Nanobody designs against the probable enoyl-CoA hydratase EchA17

The binder covered a surface of helices and loops on EchA17, a probable enoyl-CoA hydratase from Actinomycetes, formed mainly by a stretch in the first half of the chain and another near the C-terminus. All structures and outcomes here were computed, so every statement about binding is a prediction, not a measurement.

Target sequence: MTNETSLAVLVENRGHVAVITINRPEARNAVNSAVADGLGIALEEADQNPEIRAIVLTGSGDRSFCAGADLKAIASGEGISPTDPAHQKWGFAGVVSHSISTPVIAAVNGTALGGGTEIVLASDLAIAAERATFGLPEVKRGLIAGAGGAFRIVDALPKKVGMEILLTGRAISATHAAELGLINRVVPDADVVDAAIELAEEIAANAPLAVQASKRLARGIFDGGVPSEDAQWAANTKEIISVFSSKDAQEGPRAFAEKRAPKWRAQ

Starting nanobody: QVQLVESGGGLVQSGDSLRLSCTASGRDVIIYRMGWYRQAPGKRRELVADISFGGNTNYADSVKGRFTISRDNTKDTVYLQMNSLKPEDTAVYYCNAKGALFLGAYWGKGTQVTVSS

Co-folded model of the target and the binder:
Amino acid sequence: MTNETSLAVLVENRGHVAVITINRPEARNAVNSAVADGLGIALEEADQNPEIRAIVLTGSGDRSFCAGADLKAIASGEGISPTDPAHQKWGFAGVVSHSISTPVIAAVNGTALGGGTEIVLASDLAIAAERATFGLPEVKRGLIAGAGGAFRIVDALPKKVGMEILLTGRAISATHAAELGLINRVVPDADVVDAAIELAEEIAANAPLAVQASKRLARGIFDGGVPSEDAQWAANTKEIISVFSSKDAQEGPRAFAEKRAPKWRAQ
Amino acid sequence: QVQLVESGGGLVQSGDSLRLSCTASGRDVIIYRMGWYRQAPGKRRELVADISFGGNTNYADSVKGRFTISRDNTKDTVYLQMNSLKPEDTAVYYCNAKGALFLGAYWGKGTQVTVSS
């Protein structure tokens, strides 16, 4: 308990289940380099451990699963992917491009906005607290959902619904997310981690090699990558260059911090 | 791996000029923003200036009008022209680059700038 506040990511193994917790509740579990390093390593180590058969990923506290990229950390020069060059390929949070065979269940304990929703999209399964919300608000900040959200959200939802979330930046409720199939189900707020562990234990009771092979086939994982997404990631990189280098990409976060309406110039 | 190599630091007198340069190199170098941060002893690292691939610049208030950042995209090189230097500009200046491919950040090893009275 007392050591959890000093670490950005906590790991607890419960039998065949690894429970990984983003532990920056004071920052609404936003992703800085410490979170990206910690999550990336935790996922890789759990995947490499033959005793671990399923992973539960959650946020610390009772308000937020993950609020997305830590914009203050970025302003100070940090990245939002792992700092070790060998691990940078794991992408945002050490998660969104990290192809592992072990199933990942997101236990969405609260707000999952921006990069938080992108982590959920990268997970194989999701159970949400009633209070949880989902959304990709990047367009409201002059940005894009550059960690896979732009192309994964429209695969996870009916096309028009995914487009609405992406283009308006509106959040949706946990109940609505479950109705649309973005997540598996909603449970009472206090039950979300226990429900995710119960689902993980059900998966862990099955044959590990068959579970892992089934995930790889379903996700298109080959040789540690996802070739079916290569063109989408290439296009994503090109749009990041254009959009994140724009004046609007600076105006959006500034206006938000100043609690004023942004002045878009389309530059 | 992306590597950033700074040059141009040194010891100068108040009122003098220096020009820093930083070149990004390495496999899969896709940089959307480059710039300079500085860190004086006992202080936090702070943004000095940066410039996007498209040429959009930011400057710290303390350097506006005195420093000019520019970029040569064909060489993946950023330059910081530092004019009218003051003793309070004394710091280690670090090159920083923001990658588009993995949303990472890269840092140089830093170059010392010392401005005497």

Numbering runs sequentially along each chain, without an antibody scheme. Edited residues always belong to the binder, and the residues they touch belong to the target. Each round was built on and compared with the current lead, initially the starting design.

Round 1 examined F53W and N56E in CDR2. F53 lay against target I241, while N56 hydrogen-bonded to the S245 backbone and touched K247. Predicted binding was greatly diminished, and the variant had no reliable placement. Tryptophan may have been too large, and glutamate lacks the amide group with which asparagine can donate a hydrogen bond.

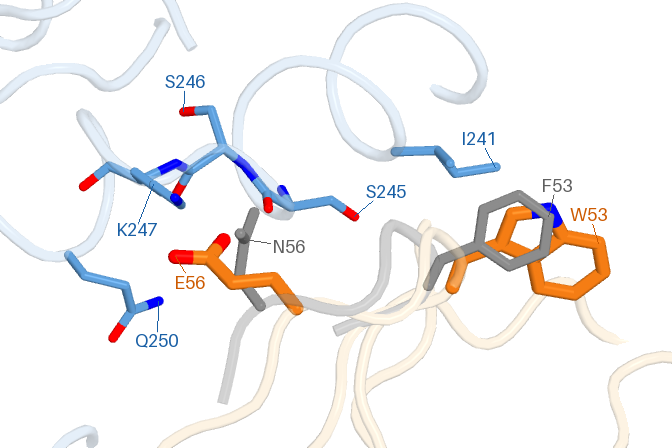
N56E and F53W near I241, S245 and K247, with old side chains gray, new ones orange and target residues blue. Dashes in these pictures mark polar contacts in a single prediction; the text counts only contacts that most of the models share.

Round 2 paired F53P with T57Y in CDR2. F53 rested on target I241, and T57 only grazed Q250. The modelled interface was plausibly far less stable, with no dependable binding mode. Proline removed the aromatic ring and may have distorted the loop, although the tyrosine could also have contributed.

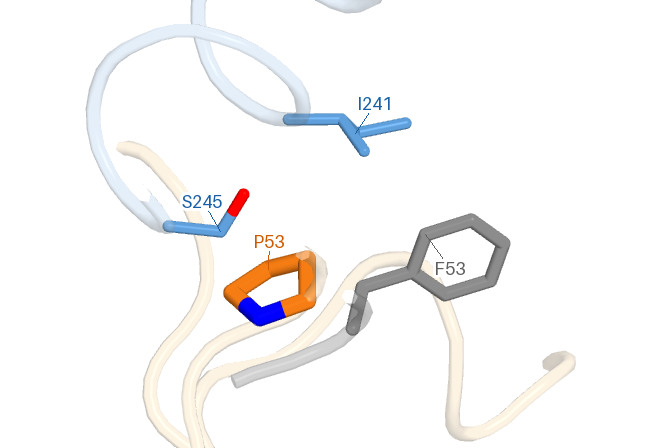
F53P near I241 and S245, with the variant laid onto the earlier design's pose.

Round 3 made Y32N in CDR1 and F53S. The old rings covered target I240 and F244 (Y32) and I241 (F53). The edits were predicted to weaken binding sharply, and the model found no convincing complex. Small polar side chains probably left this hydrophobic helix face poorly covered.

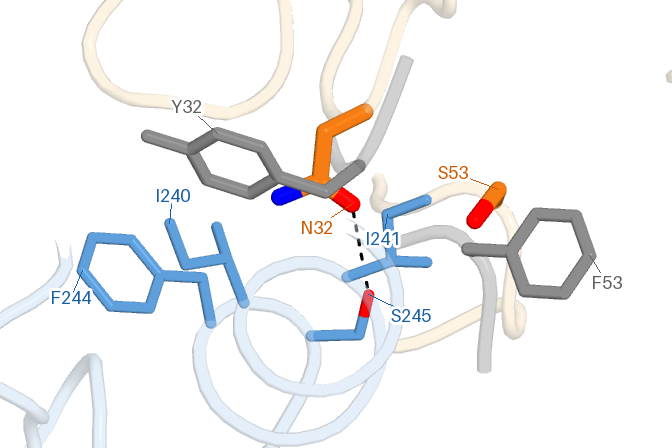
Y32N and F53S beside I240, I241 and F244.

Round 4 tried R33L in CDR1 and K98L in CDR3. R33 brushed target F244, S245 and Q250, and K98 lay against G77. The variant probably bound less strongly in the model, and its placement was uncertain. Both edits removed a positive charge, and the lysine's may have suited the nearby acidic target residue E78.

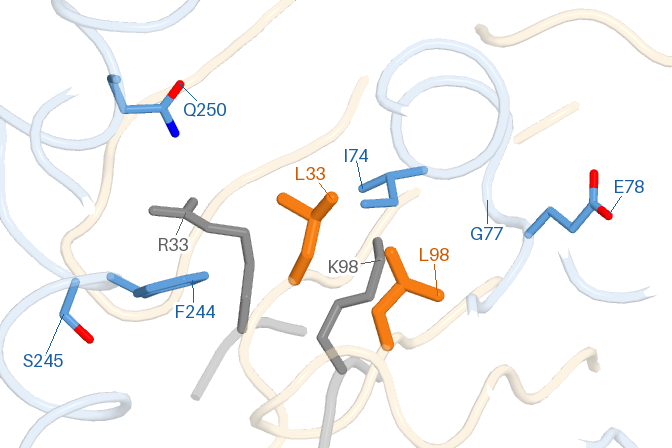
K98L and R33L near G77, E78, F244, S245 and Q250.

Round 5 examined F53T, K98E and G104D. F53 touched target I241, K98 touched G77, and the backbone of G104 in CDR3 hydrogen-bonded to S81. Computed binding was much diminished, and no trustworthy complex emerged. New acids near target E78 may have been repelled, and position 53 had again lost its ring.

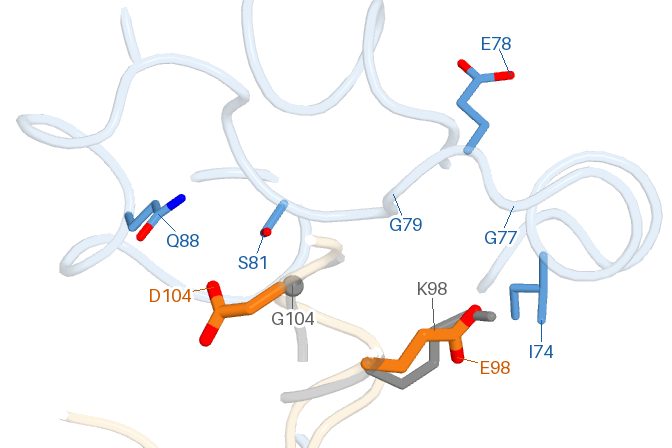
K98E and G104D near G77, E78, S81 and Q88.

Round 6 combined F53M with F102W in CDR3. F53 met target I241, while F102 lay against Q88 and K89 and made a backbone hydrogen bond to S81. The predicted interface was plausibly much less stable and could not be positioned reliably. Both replacements were hydrophobic, which suggests that shape mattered at one or both sites.

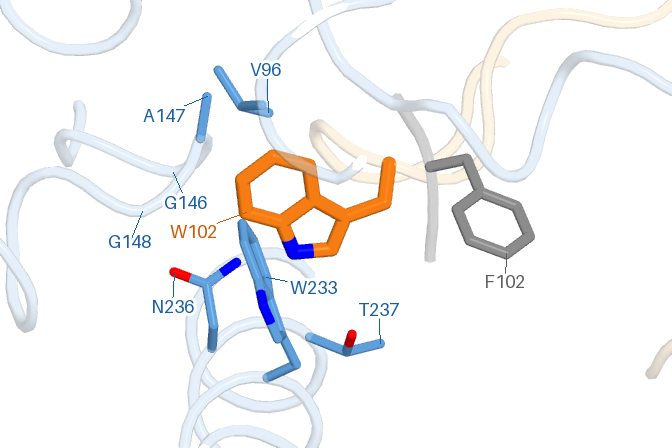
F102W near G146, A147, W233 and T237, with the variant laid onto the earlier design's pose.

Round 7 made G54D in CDR2 and G104A. G54 scarcely reached target S245, and G104 hydrogen-bonded to S81 through its backbone. The pair strengthened predicted binding and became the current lead. D54 now rested on S245 and A104 on Q88. The binder's L103 traded its backbone bond with target I80 for one with S81, while A105 lost target E78 and Y106 lost its hydrogen bond to Q88. Replacing glycines may have added contact and stiffened the loops enough to outweigh those losses.

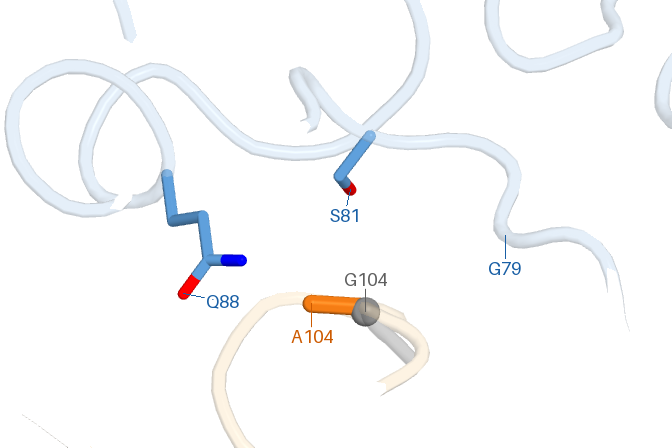
G104A beside G79, S81 and Q88.

Round 8 tried F102H and A104L. F102 bonded to target S81 and lay against Q88 and K89, and A104 touched Q88. The variant was predicted to bind far less strongly. H102 kept S81 and K89 but exchanged Q88 for G91, and L104 still touched Q88. Elsewhere, binder I30 lost target T237, F53 lost I241, and L103 lost its bond to S81. The bulkier leucine or the more polar ring may have shifted the whole binder.

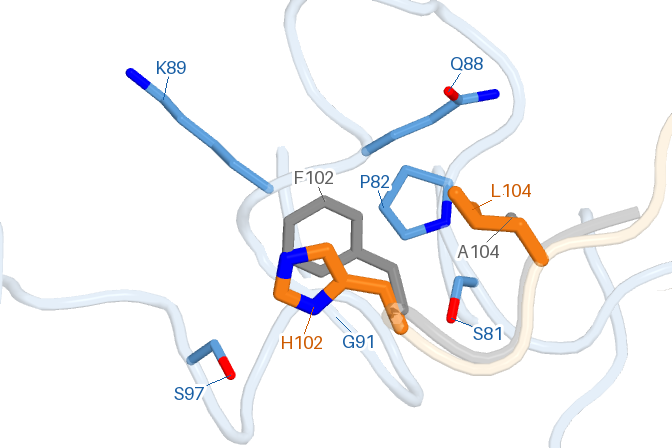
F102H and A104L near S81, Q88, K89 and G91.

Round 9 examined I30K in CDR1, D54N in CDR2 and L103F in CDR3. I30 touched target T237 and I241, D54 touched S245, and L103 lay against I80 and bonded to S81. Predicted binding was enhanced, and all three edits were carried forward. K30 and N54 kept the same partners. F103 made a backbone-to-backbone bond with I80 in place of the S81 bond and extended its contacts to G146, A147, I240 and F244. Binder A105 also regained target E78. Better filling of this nonpolar pocket is the likeliest explanation, though L103F was not tested alone.

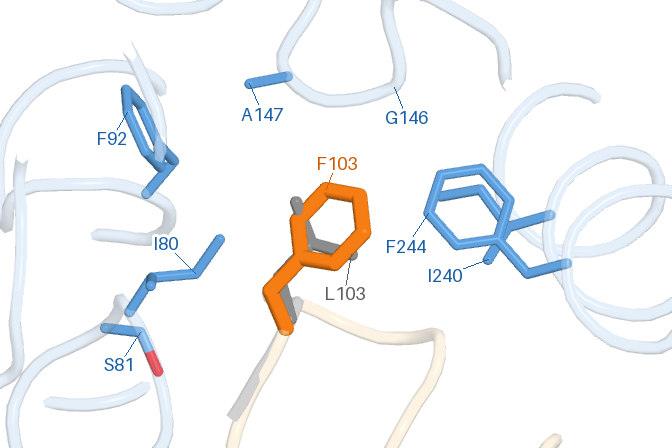
L103F among I80, G146, A147, I240 and F244.

Round 10 paired N96D with A100I in CDR3. N96 hydrogen-bonded to the backbone of target G77, and A100 sat against I240 and I241. The computed interface was plausibly far less stable, and the binder had no well-defined position. Aspartate cannot ordinarily donate a hydrogen bond to a backbone carbonyl, and isoleucine may have crowded a space suited to alanine.

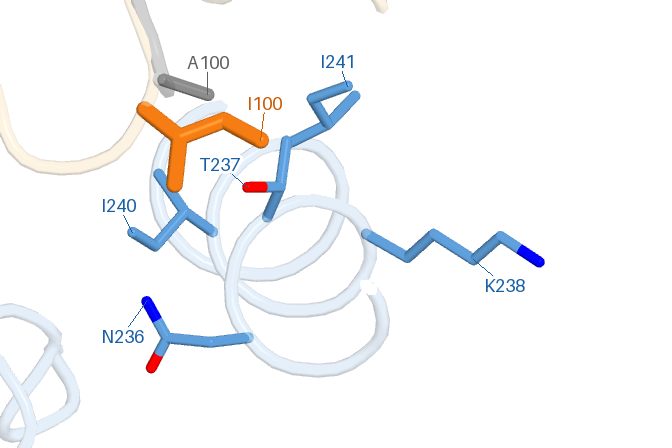
A100I near T237, I240 and I241, with the variant laid onto the earlier design's pose.

Round 11 made F53Y and F102Y. F53 rested on target I241, while F102 bonded to S81 and by now touched Q88, K89 and G91. The edits strengthened modelled binding, and this variant became the current lead. Both tyrosines kept the same partners, so the contacts did not explain the gain. Tyrosine preserves the six-membered ring, and its hydroxyl may have suited the polar surroundings.

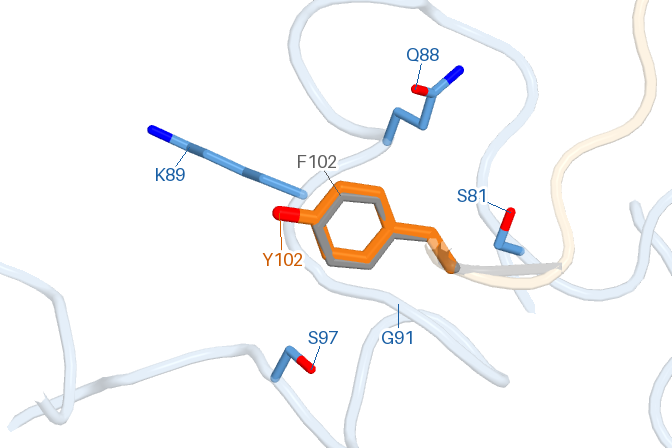
F102Y beside S81, Q88, K89 and G91.

Round 12 tried G99D and L101R in CDR3. G99 had no consistent target contact, and L101 only skimmed T237. In the model, the variant probably bound much less strongly. D99 still had no steady partner, but R101 reached T237 and I241, both of which binder K30 lost. Binder Y32 also lost target I240, although I31, Y53 and K98 gained contacts with target I241, S245 and G77, respectively. Arginine may have displaced part of CDR1, or losing the glycine may have strained CDR3.

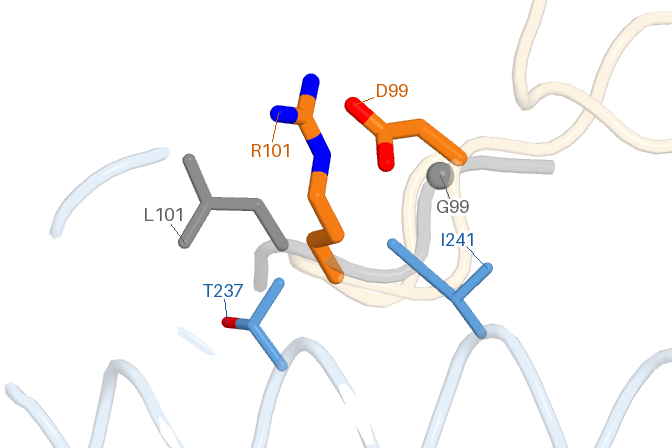
L101R and G99D with T237 and I241.

Round 13 examined L101R with F103L. L101 was marginally in touch with target T237, whereas F103 bonded to the I80 backbone and filled the pocket around I80, G146, A147, I240 and F244. Predicted binding was greatly diminished, and no reliable arrangement was found. Leucine probably filled the pocket less well, but earlier leads had tolerated it, so the arginine was also suspect.

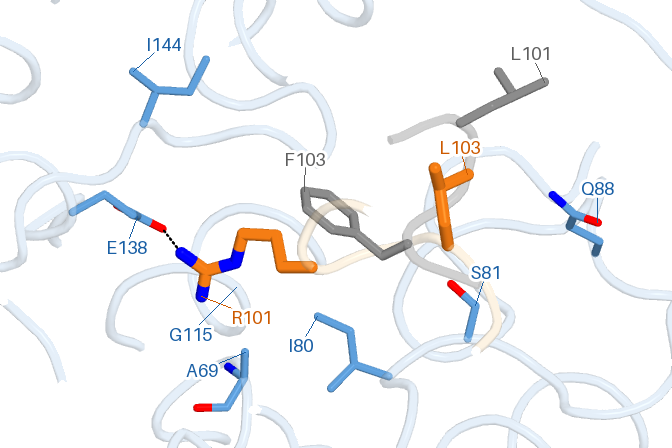
F103L and L101R with I80, S81, Q88 and I144.

Round 14 combined L101F with F103H. L101 again lay at the edge of target T237, and F103 occupied the pocket between I80 and F244. The modelled interface was plausibly much less stable, and the binder's placement was unresolved. Histidine may have been too polar for the pocket, or position 101 may have had little room for anything larger than leucine.

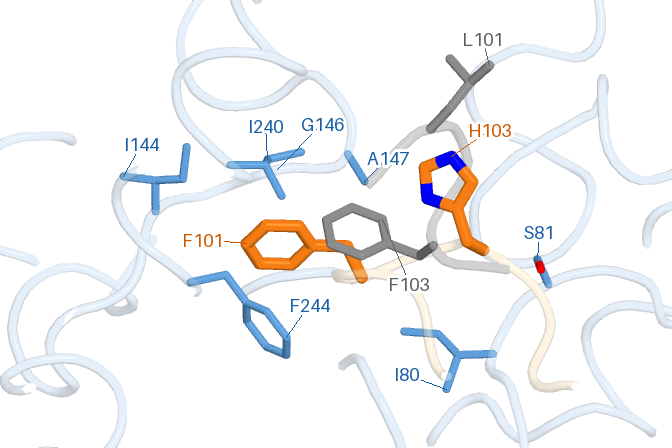
F103H and L101F near I80, G146, A147, I240 and F244.

Round 15 made Y53S, K98V and Y102W. Y53 touched target I241, K98 now touched I74, and Y102 bonded to S81 and lay against Q88, K89 and G91. The edits weakened computed binding severely and left no credible complex. Losing the ring at 53, losing the lysine at 98 and placing tryptophan at 102 had each accompanied earlier setbacks, so none could be singled out.

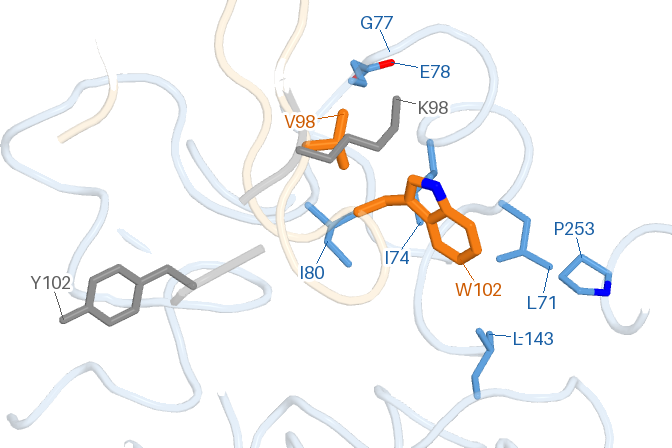
Y102W and K98V near I74, G77, E78 and I80, with the variant laid onto the earlier design's pose.

Round 16 tried S52Y and N56D in CDR2 with Y102R. S52 and N56 both hydrogen-bonded to the target S245 backbone, N56 also touched K247, and Y102 contacted S81, Q88, K89 and G91. The variant was expected to bind far less strongly. Y52 touched S245 and Q250, and D56 formed a salt bridge with K247 and a hydrogen bond to Q250. However, both bonds to S245 disappeared, as did one from binder Y32. R102 kept only S81 and K89, while binder R33 lost target Q250 and K98 lost I74. The salt bridge apparently could not make up for these losses.

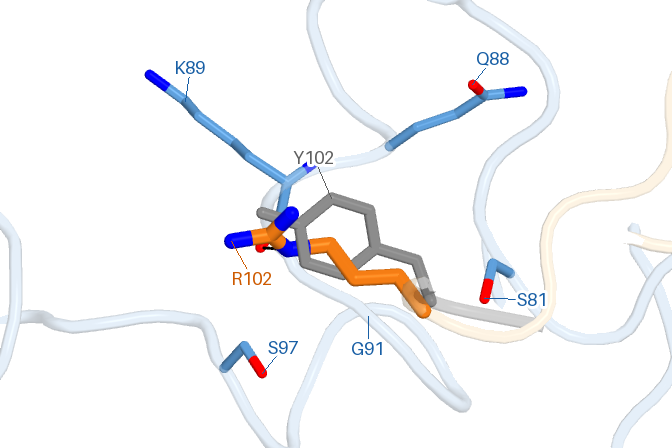
Y102R near S81, Q88, K89 and G91.

Round 17 examined R33Y and S52L. R33 lay against target Q250, and S52 touched S245 and bonded to its backbone. Predicted binding was strongly diminished. Y33 had no lasting contact, and L52 touched S245 and Q250 without the hydrogen bond. Binder Y32 lost target I240 and its own bond to S245. New backbone bonds from binder N54 to target S245 and from K98 to I74 accompanied a shift of K98 toward G77. As in round 16, a bulky residue at 52 may have disrupted the fit around S245.

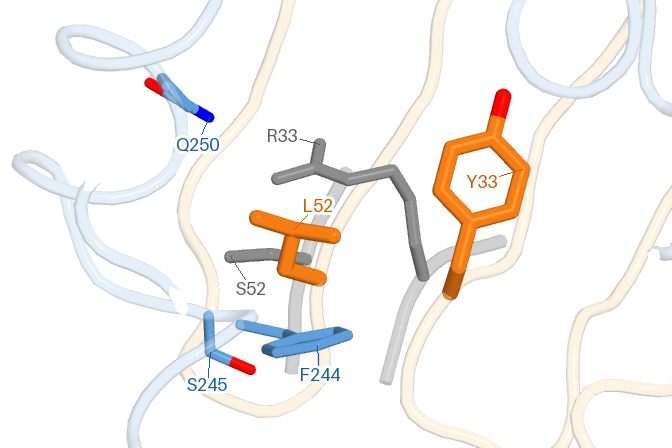
S52L and R33Y near F244, S245 and Q250.

The round 11 design was the best overall. It carried I30K, F53Y, G54N, F102Y, L103F and G104A, had a confidently modelled interface, and was predicted to bind far better than the start.

Final nanobody: QVQLVESGGGLVQSGDSLRLSCTASGRDVKIYRMGWYRQAPGKRRELVADISYNGNTNYADSVKGRFTISRDNTKDTVYLQMNSLKPEDTAVYYCNAKGALYFAAYWGKGTQVTVSS

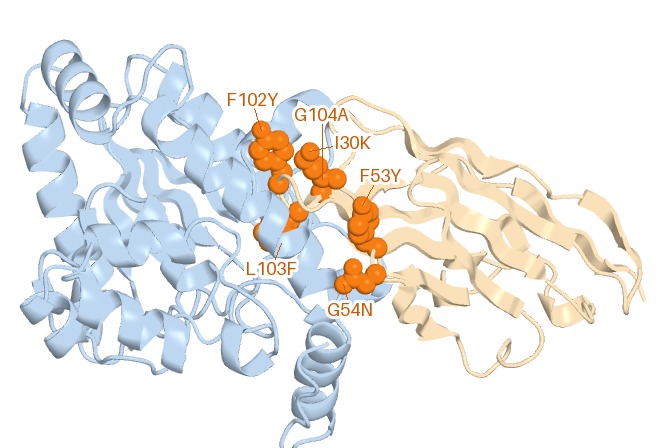
The whole final complex, with the target pale blue, the binder pale orange and side chains that differ from the start as orange spheres.

Because edits always came in groups, preferences at single positions remain inferences. The predictions favored nonpolar cover over target I240, I241 and F244, supplied by binder Y32, Y53 and a small A100, with phenylalanine at 103 reaching into the pocket beside target I80, G146 and A147. They favored tyrosine at 102 and alanine at 104 beside target Q88. They also favored keeping hydrogen bonds to the target backbone: binder Y32, S52 and N56 at S245, Y37 at A75 and G77, and N96 at G77.

The predictions argued against tryptophan or nonaromatic residues at binder position 53, tryptophan, histidine or arginine at 102, and more bulk at 52, 100 or 101, or beyond alanine at 104. They likewise disfavored acids at 56 and 96 and the removal of R33 or K98. New contacts, even a salt bridge, brought no predicted benefit when they came with losses around target I240, I241 and S245.